A glutamate juts from a strand of the target, a UPF0033 domain-containing protein from the Terrabacteria group, and the starting nanobody gathers its CDR2 loop around it.

Target sequence: MVVDADGLLCPEPIVRLAAAIRQARVGQLIEISATDPGMLADAPAWAHVTRHEILGQRSEGERHIFWIRKVHD

Starting nanobody: EVQLLESGGGLVQPGGSLRLSCAASGRTFGTYTMAWFRQAPGKERELVSEISSFGYTNYADSVKGRFTISRDNSKNTLYLQMNSLKPEDTAVYYCNAQTYDRGRSYEYWGQGTLVTVSS

Structure prediction before any mutation:
Amino acid sequence: MVVDADGLLCPEPIVRLAAAIRQARVGQLIEISATDPGMLADAPAWAHVTRHEILGQRSEGERHIFWIRKVHD
Amino acid sequence: EVQLLESGGGLVQPGGSLRLSCAASGRTFGTYTMAWFRQAPGKERELVSEISSFGYTNYADSVKGRFTISRDNSKNTLYLQMNSLKPEDTAVYYCNAQTYDRGRSYEYWGQGTLVTVSS
Repeated sequence: MVVDADGLLCPEPIVRLAAAIRQARVGQLIEISATDPGMLADAPAWAHVTRHEILGQRSEGERHIFWIRKVHD
Repeated sequence: EVQLLESGGGLVQPGGSLRLSCAASGRTFGTYTMAWFRQAPGKERELVSEISSFGYTNYADSVKGRFTISRDNSKNTLYLQMNSLKPEDTAVYYCNAQTYDRGRSYEYWGQGTLVTVSS
């Protein structure tokens, strides 16, 4: 599942991530792209609080990509 | 709408190799997470491998080191290179595409291609 949050500012990327997770199946990969530098802290914190698995992240210039696995409903 | 068409299945001996292809039509390929699933007779469909739009890859433990997923966005084509095939790899293999657009998830399936690994 590919979620585009580029150009959005806090809290909007996290709002989109949460909405996408609600529609995902358990075990599904969520890929989110964002340009808000706050996401470098917010995405890992959100995954920790919600107990979903962050699989990795990568930055390409201003764009930050996060890979998250939905591990529970 | 996206149409997915698998090809490259067939009969192969244990230890052999096959390359599966999945051609996507209708829309640009680059915004989808692509995956291969398989279903053996009498079993649940299972994830084999997936590749994200930014190139993150994942494999089922049973195929790690033997199978390689790849995509060619210029050709709208997904590939699965299957090496060191075993009889337990016998299944119908399905191409899968997923996207999230304007608050909704979308998922598409191909019709499948049969892989038989037998002496």

All structures and binding outcomes here are computed, and none has been measured. Numbering runs sequentially along each chain and follows no antibody scheme, making that glutamate the target's Glu31. Each trial mutates the reference, meaning the best nanobody so far, and mutations carry forward only when they improve on it.

## Trial 1

The binder's Tyr56 rests on the target's Leu29, Leu55 and Trp67, and its Ser105 backbone hydrogen-bonds to target Gln23. Does phenylalanine in place of Tyr56, with threonine in place of Ser105, qualify as an improvement?

Result: It doesn't; predicted binding drops sharply. The variant has no reliable placement on the target, so neither the missing hydroxyl at 56 nor the added methyl at 105 can be singled out.

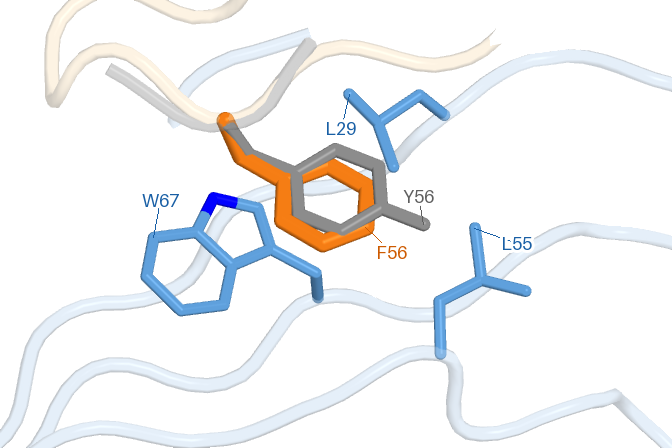
Phenylalanine in place of Tyr56, with the old side chain gray, the new one orange and target Leu29, Leu55 and Trp67 blue. Each close-up shows one of several predicted models, with close polar atoms joined by dashes; the text goes by what most predictions agree on, which may be fewer bonds.

## Trial 2

With isoleucine in place of Tyr56, the ring that covers target Leu29, Leu55 and Trp67, is the nanobody predicted to bind less or more avidly?

Result: Far less avidly in the model, with no convincing bound arrangement. Isoleucine is hydrophobic too, so this patch probably needs the broad, flat face of an aromatic ring.

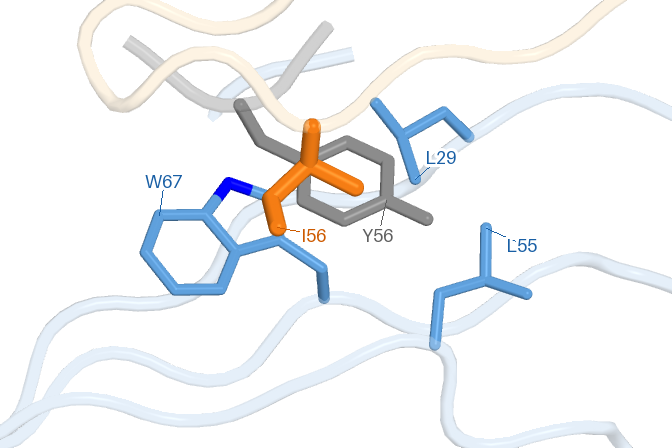
Isoleucine in place of Tyr56, beside target Leu29, Leu55 and Trp67.

## Trial 3

Binder Tyr32 grazes target Val2. Binder Phe54 lies against target Glu31, Ser33, Arg63 and Ile65, its backbone hydrogen-bonding to Glu31 and Arg58. How does glutamine in place of Tyr32, with arginine in place of Phe54, compare with the reference?

Result: It falls short in predicted affinity, and its contacts are uncertain. Arginine may be unwelcome near the target's own arginines, though either mutation could be responsible.

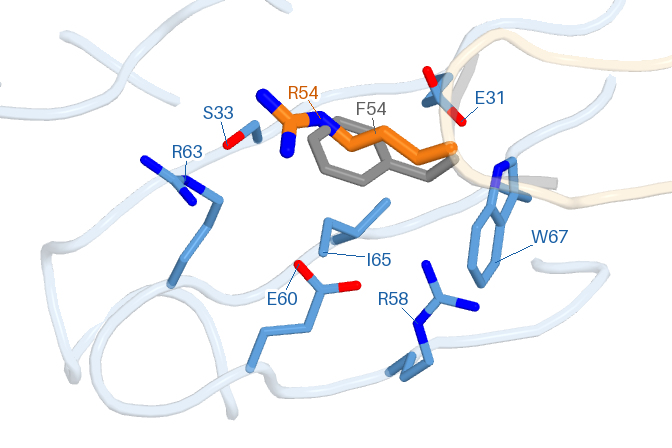
Arginine in place of Phe54, with target residues including Glu31, Arg58, Arg63 and Ile65.

## Trial 4

Phe29, in the binder's CDR1, makes no lasting contact with the target. Does isoleucine in place of Phe29 count as an improvement?

Result: It does; predicted binding goes up, and this variant becomes the reference. Ile29 has no steady contact either, but binder Ser53 now nestles against target Val2. The loops may settle differently, though the contacts offer no direct explanation.

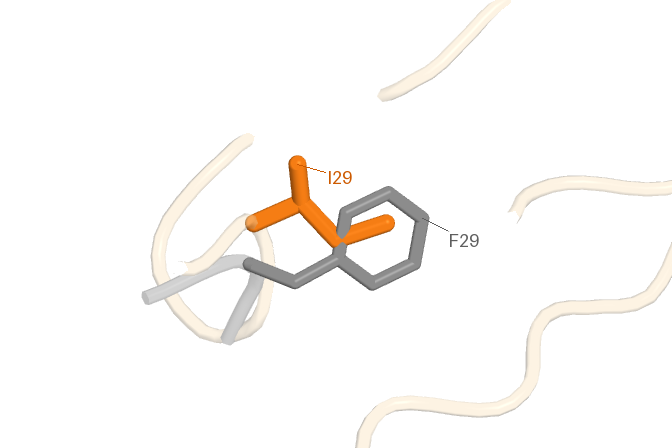
Isoleucine in place of Phe29, with no target residue near enough to draw.

## Trial 5

Binder Tyr32 only brushes target Val2, as binder Asn58 does target Arg69. With asparagine in place of Tyr32 and aspartate in place of Asn58, is modelled binding less or more avid?

Result: Much less avid, by prediction, and no dependable complex emerges. Such faint contacts don't explain the loss; one or both original residues may help shape the binding loops.

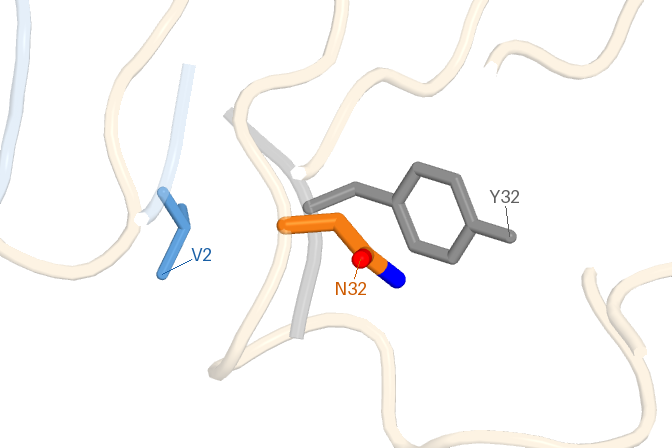
Asparagine in place of Tyr32, near target Val2.

## Trial 6

Binder Ser52 touches target Glu31 and hydrogen-bonds to it and to Trp67. Binder Tyr100 lies on target Met1, Val3 and Ala20 and pairs backbones with Val2. How does alanine in place of Ser52, with aspartate in place of Tyr100, measure up?

Result: Its computed affinity falls short of the reference. Ala52 still touches Glu31 but loses the hydrogen bonds, and Asp100 keeps only the backbone pairing. Binder Ser53 also leaves target Val2, and binder Gln98 loses a hydrogen bond to the target's Met1 backbone. Both the lost hydroxyl and the lost ring plausibly matter.

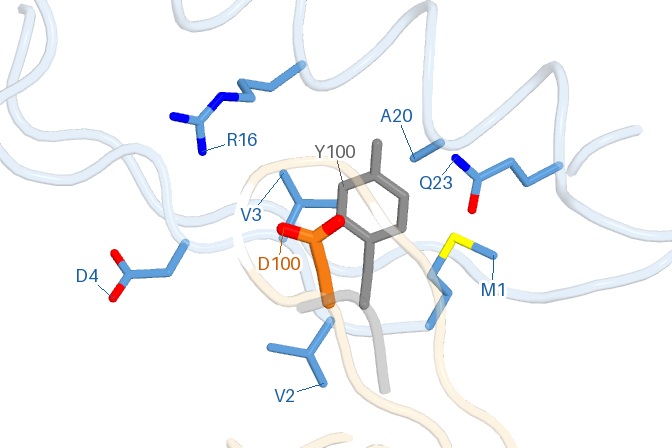
Aspartate in place of Tyr100, with target residues including Met1, Val2, Val3 and Ala20.

## Trial 7

Ser105, in the binder's CDR3, holds target Gln23 through a backbone hydrogen bond. Does alanine in place of Ser105 qualify as a gain?

Result: It qualifies; predicted binding rises greatly, and Ala105 joins the reference. It keeps the backbone bond and settles against target Met1 and Gln23, while binder Tyr100 reaches target Arg16. A small nonpolar side chain probably suits this spot better than a hydroxyl with no partner on the target.

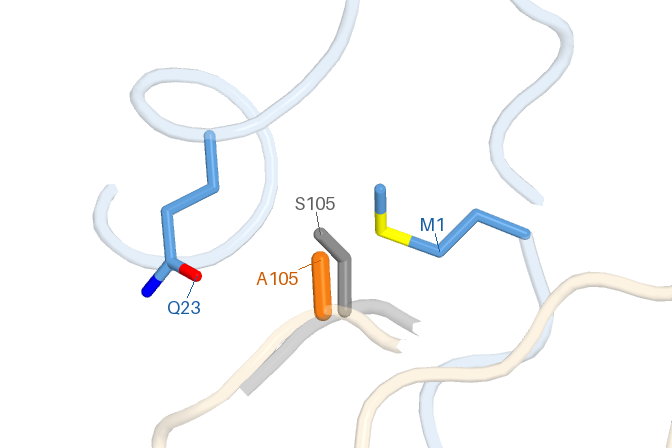
Alanine in place of Ser105, beside target Met1 and Gln23.

## Trial 8

Binder Asn58 scarcely reaches target Arg69. Should leucine in place of Asn58 be expected to bind less or more avidly?

Result: Far less avidly, the model predicts. Leu58 gains contact with target Leu29 and Leu55, but the salt bridge from binder Glu50 to target Arg69 disappears. Binder Ser53 and Tyr100 also part from target Val2 and Arg16, respectively. The added hydrophobic contact seems to disturb more valuable interactions.

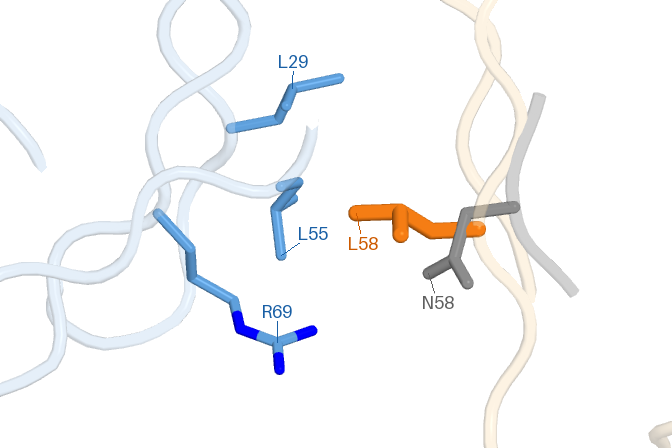
Leucine in place of Asn58, with target Leu29, Leu55 and Arg69.

## Trial 9

The ring of binder Phe54 spans target Glu31, Ser33, Arg63 and Ile65. How does leucine in place of Phe54 compare with the reference?

Result: It falls far short in predicted affinity. Leu54 retains the backbone bonds to target Glu31 and Arg58 and still touches Glu31 and Ile65, but misses Ser33 and Arg63. Binder Ser52 loses its close fit against target Glu31, while target Val2 loses its contact with binder Ser53 and its backbone bond with binder Tyr100. Leucine appears too small to replace the ring, loosening the wider interface.

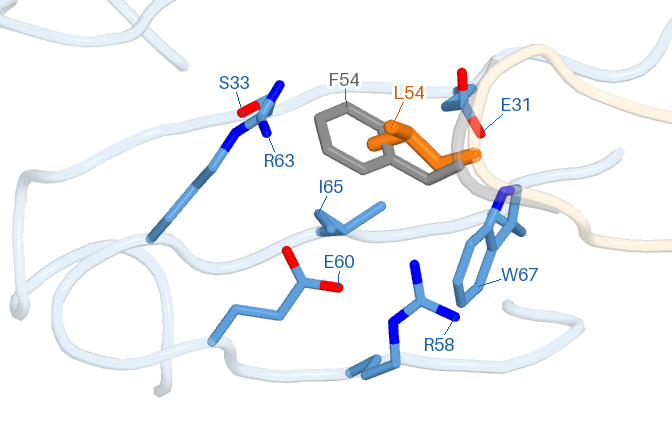
Leucine in place of Phe54, with target residues including Glu31, Ser33, Arg63 and Ile65.

## Trial 10

Binder Ser52 sits against target Glu31, hydrogen-bonding to it and to Trp67. Is tyrosine in place of Ser52 an improvement?

Result: It isn't; computed binding falls steeply, and the nanobody finds no clear position. Tyrosine offers a hydroxyl too, but on a ring that is probably too bulky for this space.

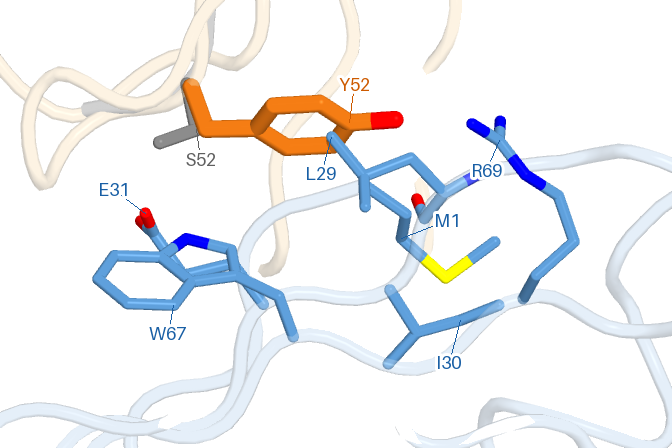
Tyrosine in place of Ser52, laid onto the earlier design's pose near target Leu29, Glu31 and Trp67.

## Trial 11

Binder Tyr56 covers target Leu29, Leu55 and Trp67. Binder Gln98 leans on target Met1 and Gln28, hydrogen-bonding to Gln28 and the Met1 backbone. With phenylalanine in place of Tyr56 and asparagine in place of Gln98, is predicted binding less or more avid?

Result: More avid in the model, and both mutations enter the reference. Phe56 covers the same patch, and Asn98 keeps the hydrogen bonds without the packing. Binder Thr99 gains a hydrogen bond to the target's Val2 backbone, while binder Tyr100 leaves target Arg16 and binder Ala105 leaves target Met1. The shorter amide may draw CDR3 toward the target's first strand, but neither mutation can be credited alone. Since Phe56 is tolerated here, the loss in trial 1 may stem from Thr105 or from that combination.

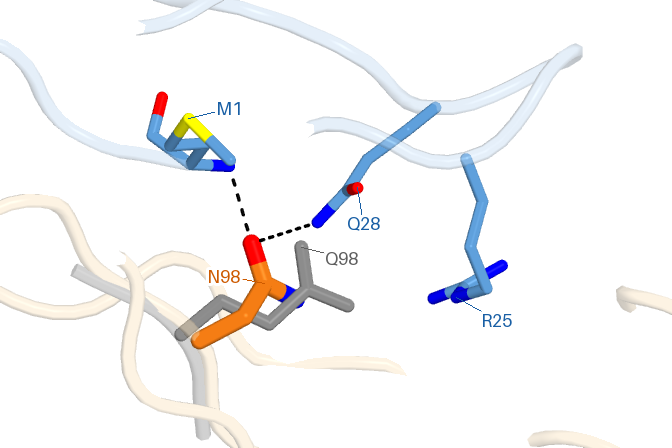
Asparagine in place of Gln98, with target Met1, Arg25 and Gln28.

## Trial 12

Thr33, in the binder's CDR1, lightly touches target Met1, Val2 and Leu29. How does proline in place of Thr33 fare against the reference?

Result: It trails far behind in predicted affinity, with no trustworthy complex. Proline restricts the backbone and removes its amide hydrogen, which may distort the end of CDR1.

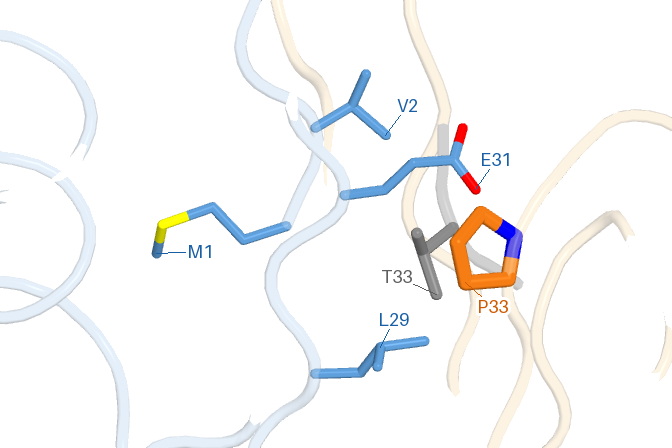
Proline in place of Thr33, near target Met1, Val2, Leu29 and Glu31.

## Trial 13

Binder Thr31 makes only glancing contact with target Val2. Does serine in place of Thr31 qualify as a gain?

Result: It doesn't; predicted binding is about flat, so the reference keeps threonine. Ser31 skims Val2 in the same way, suggesting that the methyl group contributes little.

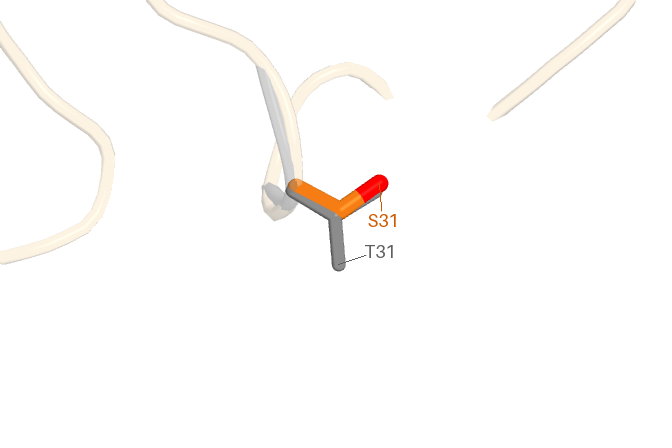
Serine in place of Thr31, with no target residue close enough to show.

## Trial 14

Binder Ser52 hydrogen-bonds to target Glu31 and Trp67, while binder Phe54 covers target Glu31, Ser33, Arg63 and Ile65. With glutamate in place of Ser52 and proline in place of Phe54, is modelled binding less or more avid?

Result: Far less avid, by computation, and no credible binding mode appears. Glutamate may repel target Glu31, and proline lacks both the aromatic ring and a backbone hydrogen-bond donor. Their effects cannot be separated.

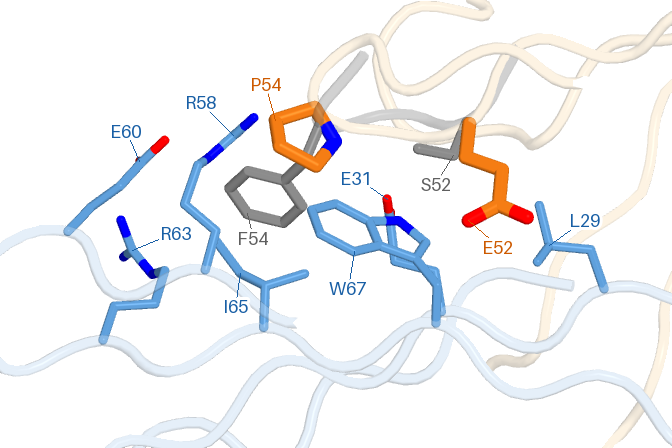
Proline in place of Phe54 and glutamate in place of Ser52, laid onto the earlier design's pose near target Glu31, Arg58, Ile65 and Trp67.

## Trial 15

Glu107, in the binder's CDR3, forms a salt bridge with target Arg25. How does lysine in place of Glu107 compare with the reference?

Result: Its predicted affinity falls far short, and its position on the target is unresolved. Reversing the charge likely turns attraction to Arg25 into repulsion.

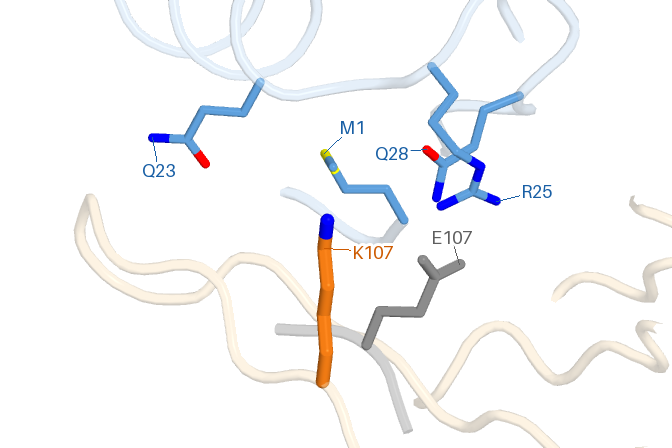
Lysine in place of Glu107, with target Met1, Gln23, Arg25 and Gln28.

## Trial 16

Binder Ser53 touches target Val2 and hydrogen-bonds to Glu31 through both side chain and backbone, while binder Glu107 pairs with target Arg25. Does tyrosine in place of Ser53, with aspartate in place of Glu107, qualify as an improvement?

Result: It doesn't; predicted binding goes down. Asp107 keeps the salt bridge, and binder Tyr100 regains target Arg16. Tyr53 retains the Val2 contact and the backbone bond but loses the side-chain bond to Glu31, and binder Ser52 no longer fits closely against that glutamate. The loss plausibly arises there, though the shorter acid may contribute.

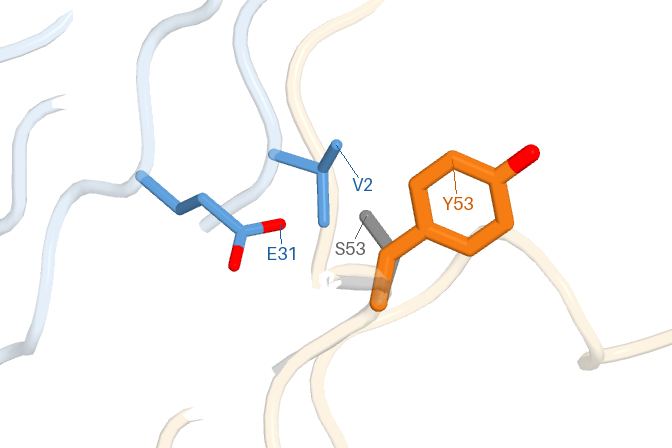
Tyrosine in place of Ser53, beside target Val2 and Glu31.

## Which design comes out ahead?

The best is the variant from trial 11, predicted to bind far better than the start, with a confidently modelled interface. It carries isoleucine in place of Phe29, phenylalanine in place of Tyr56, asparagine in place of Gln98 and alanine in place of Ser105.

Final nanobody: EVQLLESGGGLVQPGGSLRLSCAASGRTIGTYTMAWFRQAPGKERELVSEISSFGFTNYADSVKGRFTISRDNSKNTLYLQMNSLKPEDTAVYYCNANTYDRGRAYEYWGQGTLVTVSS

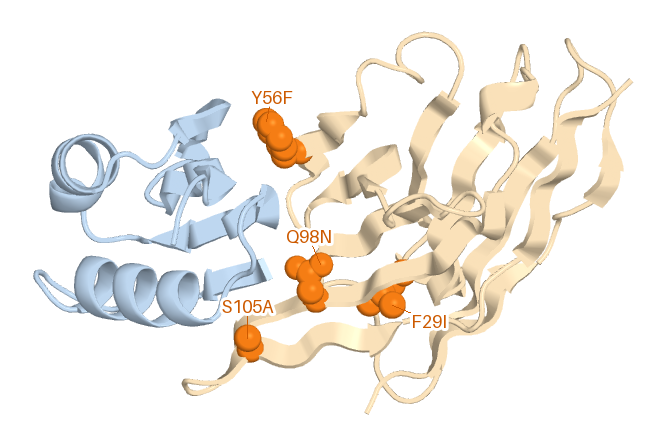
The final complex, with the target pale blue, the binder pale orange and side chains that differ from the start as orange spheres.

## What does this target want from a binder?

In CDR2, the predictions favor small hydrogen-bonding serines at 52 and 53 around target Glu31. They also favor aromatic rings at 54, over target Ser33, Arg63 and Ile65, and at 56, over target Leu29, Leu55 and Trp67. Acidic residues at binder positions 50 and 107 pair with target Arg69 and Arg25.

In CDR3, the favored design hydrogen-bonds to the target's first strand through Asn98, Thr99 and Tyr100, whose ring lies on target Met1, Val3, Ala19 and Ala20. The backbones of binder Gly103 and Ala105 hold target Gln23, with alanine strongly preferred to serine at 105. Away from the interface, isoleucine is favored at binder position 29.

The predictions argue against aliphatic replacements for the CDR2 rings, bulk at 52, proline at 33 and positive charge at 107. They also counsel care at lightly touching positions such as 58, where a new hydrophobic contact can come at the cost of a salt bridge.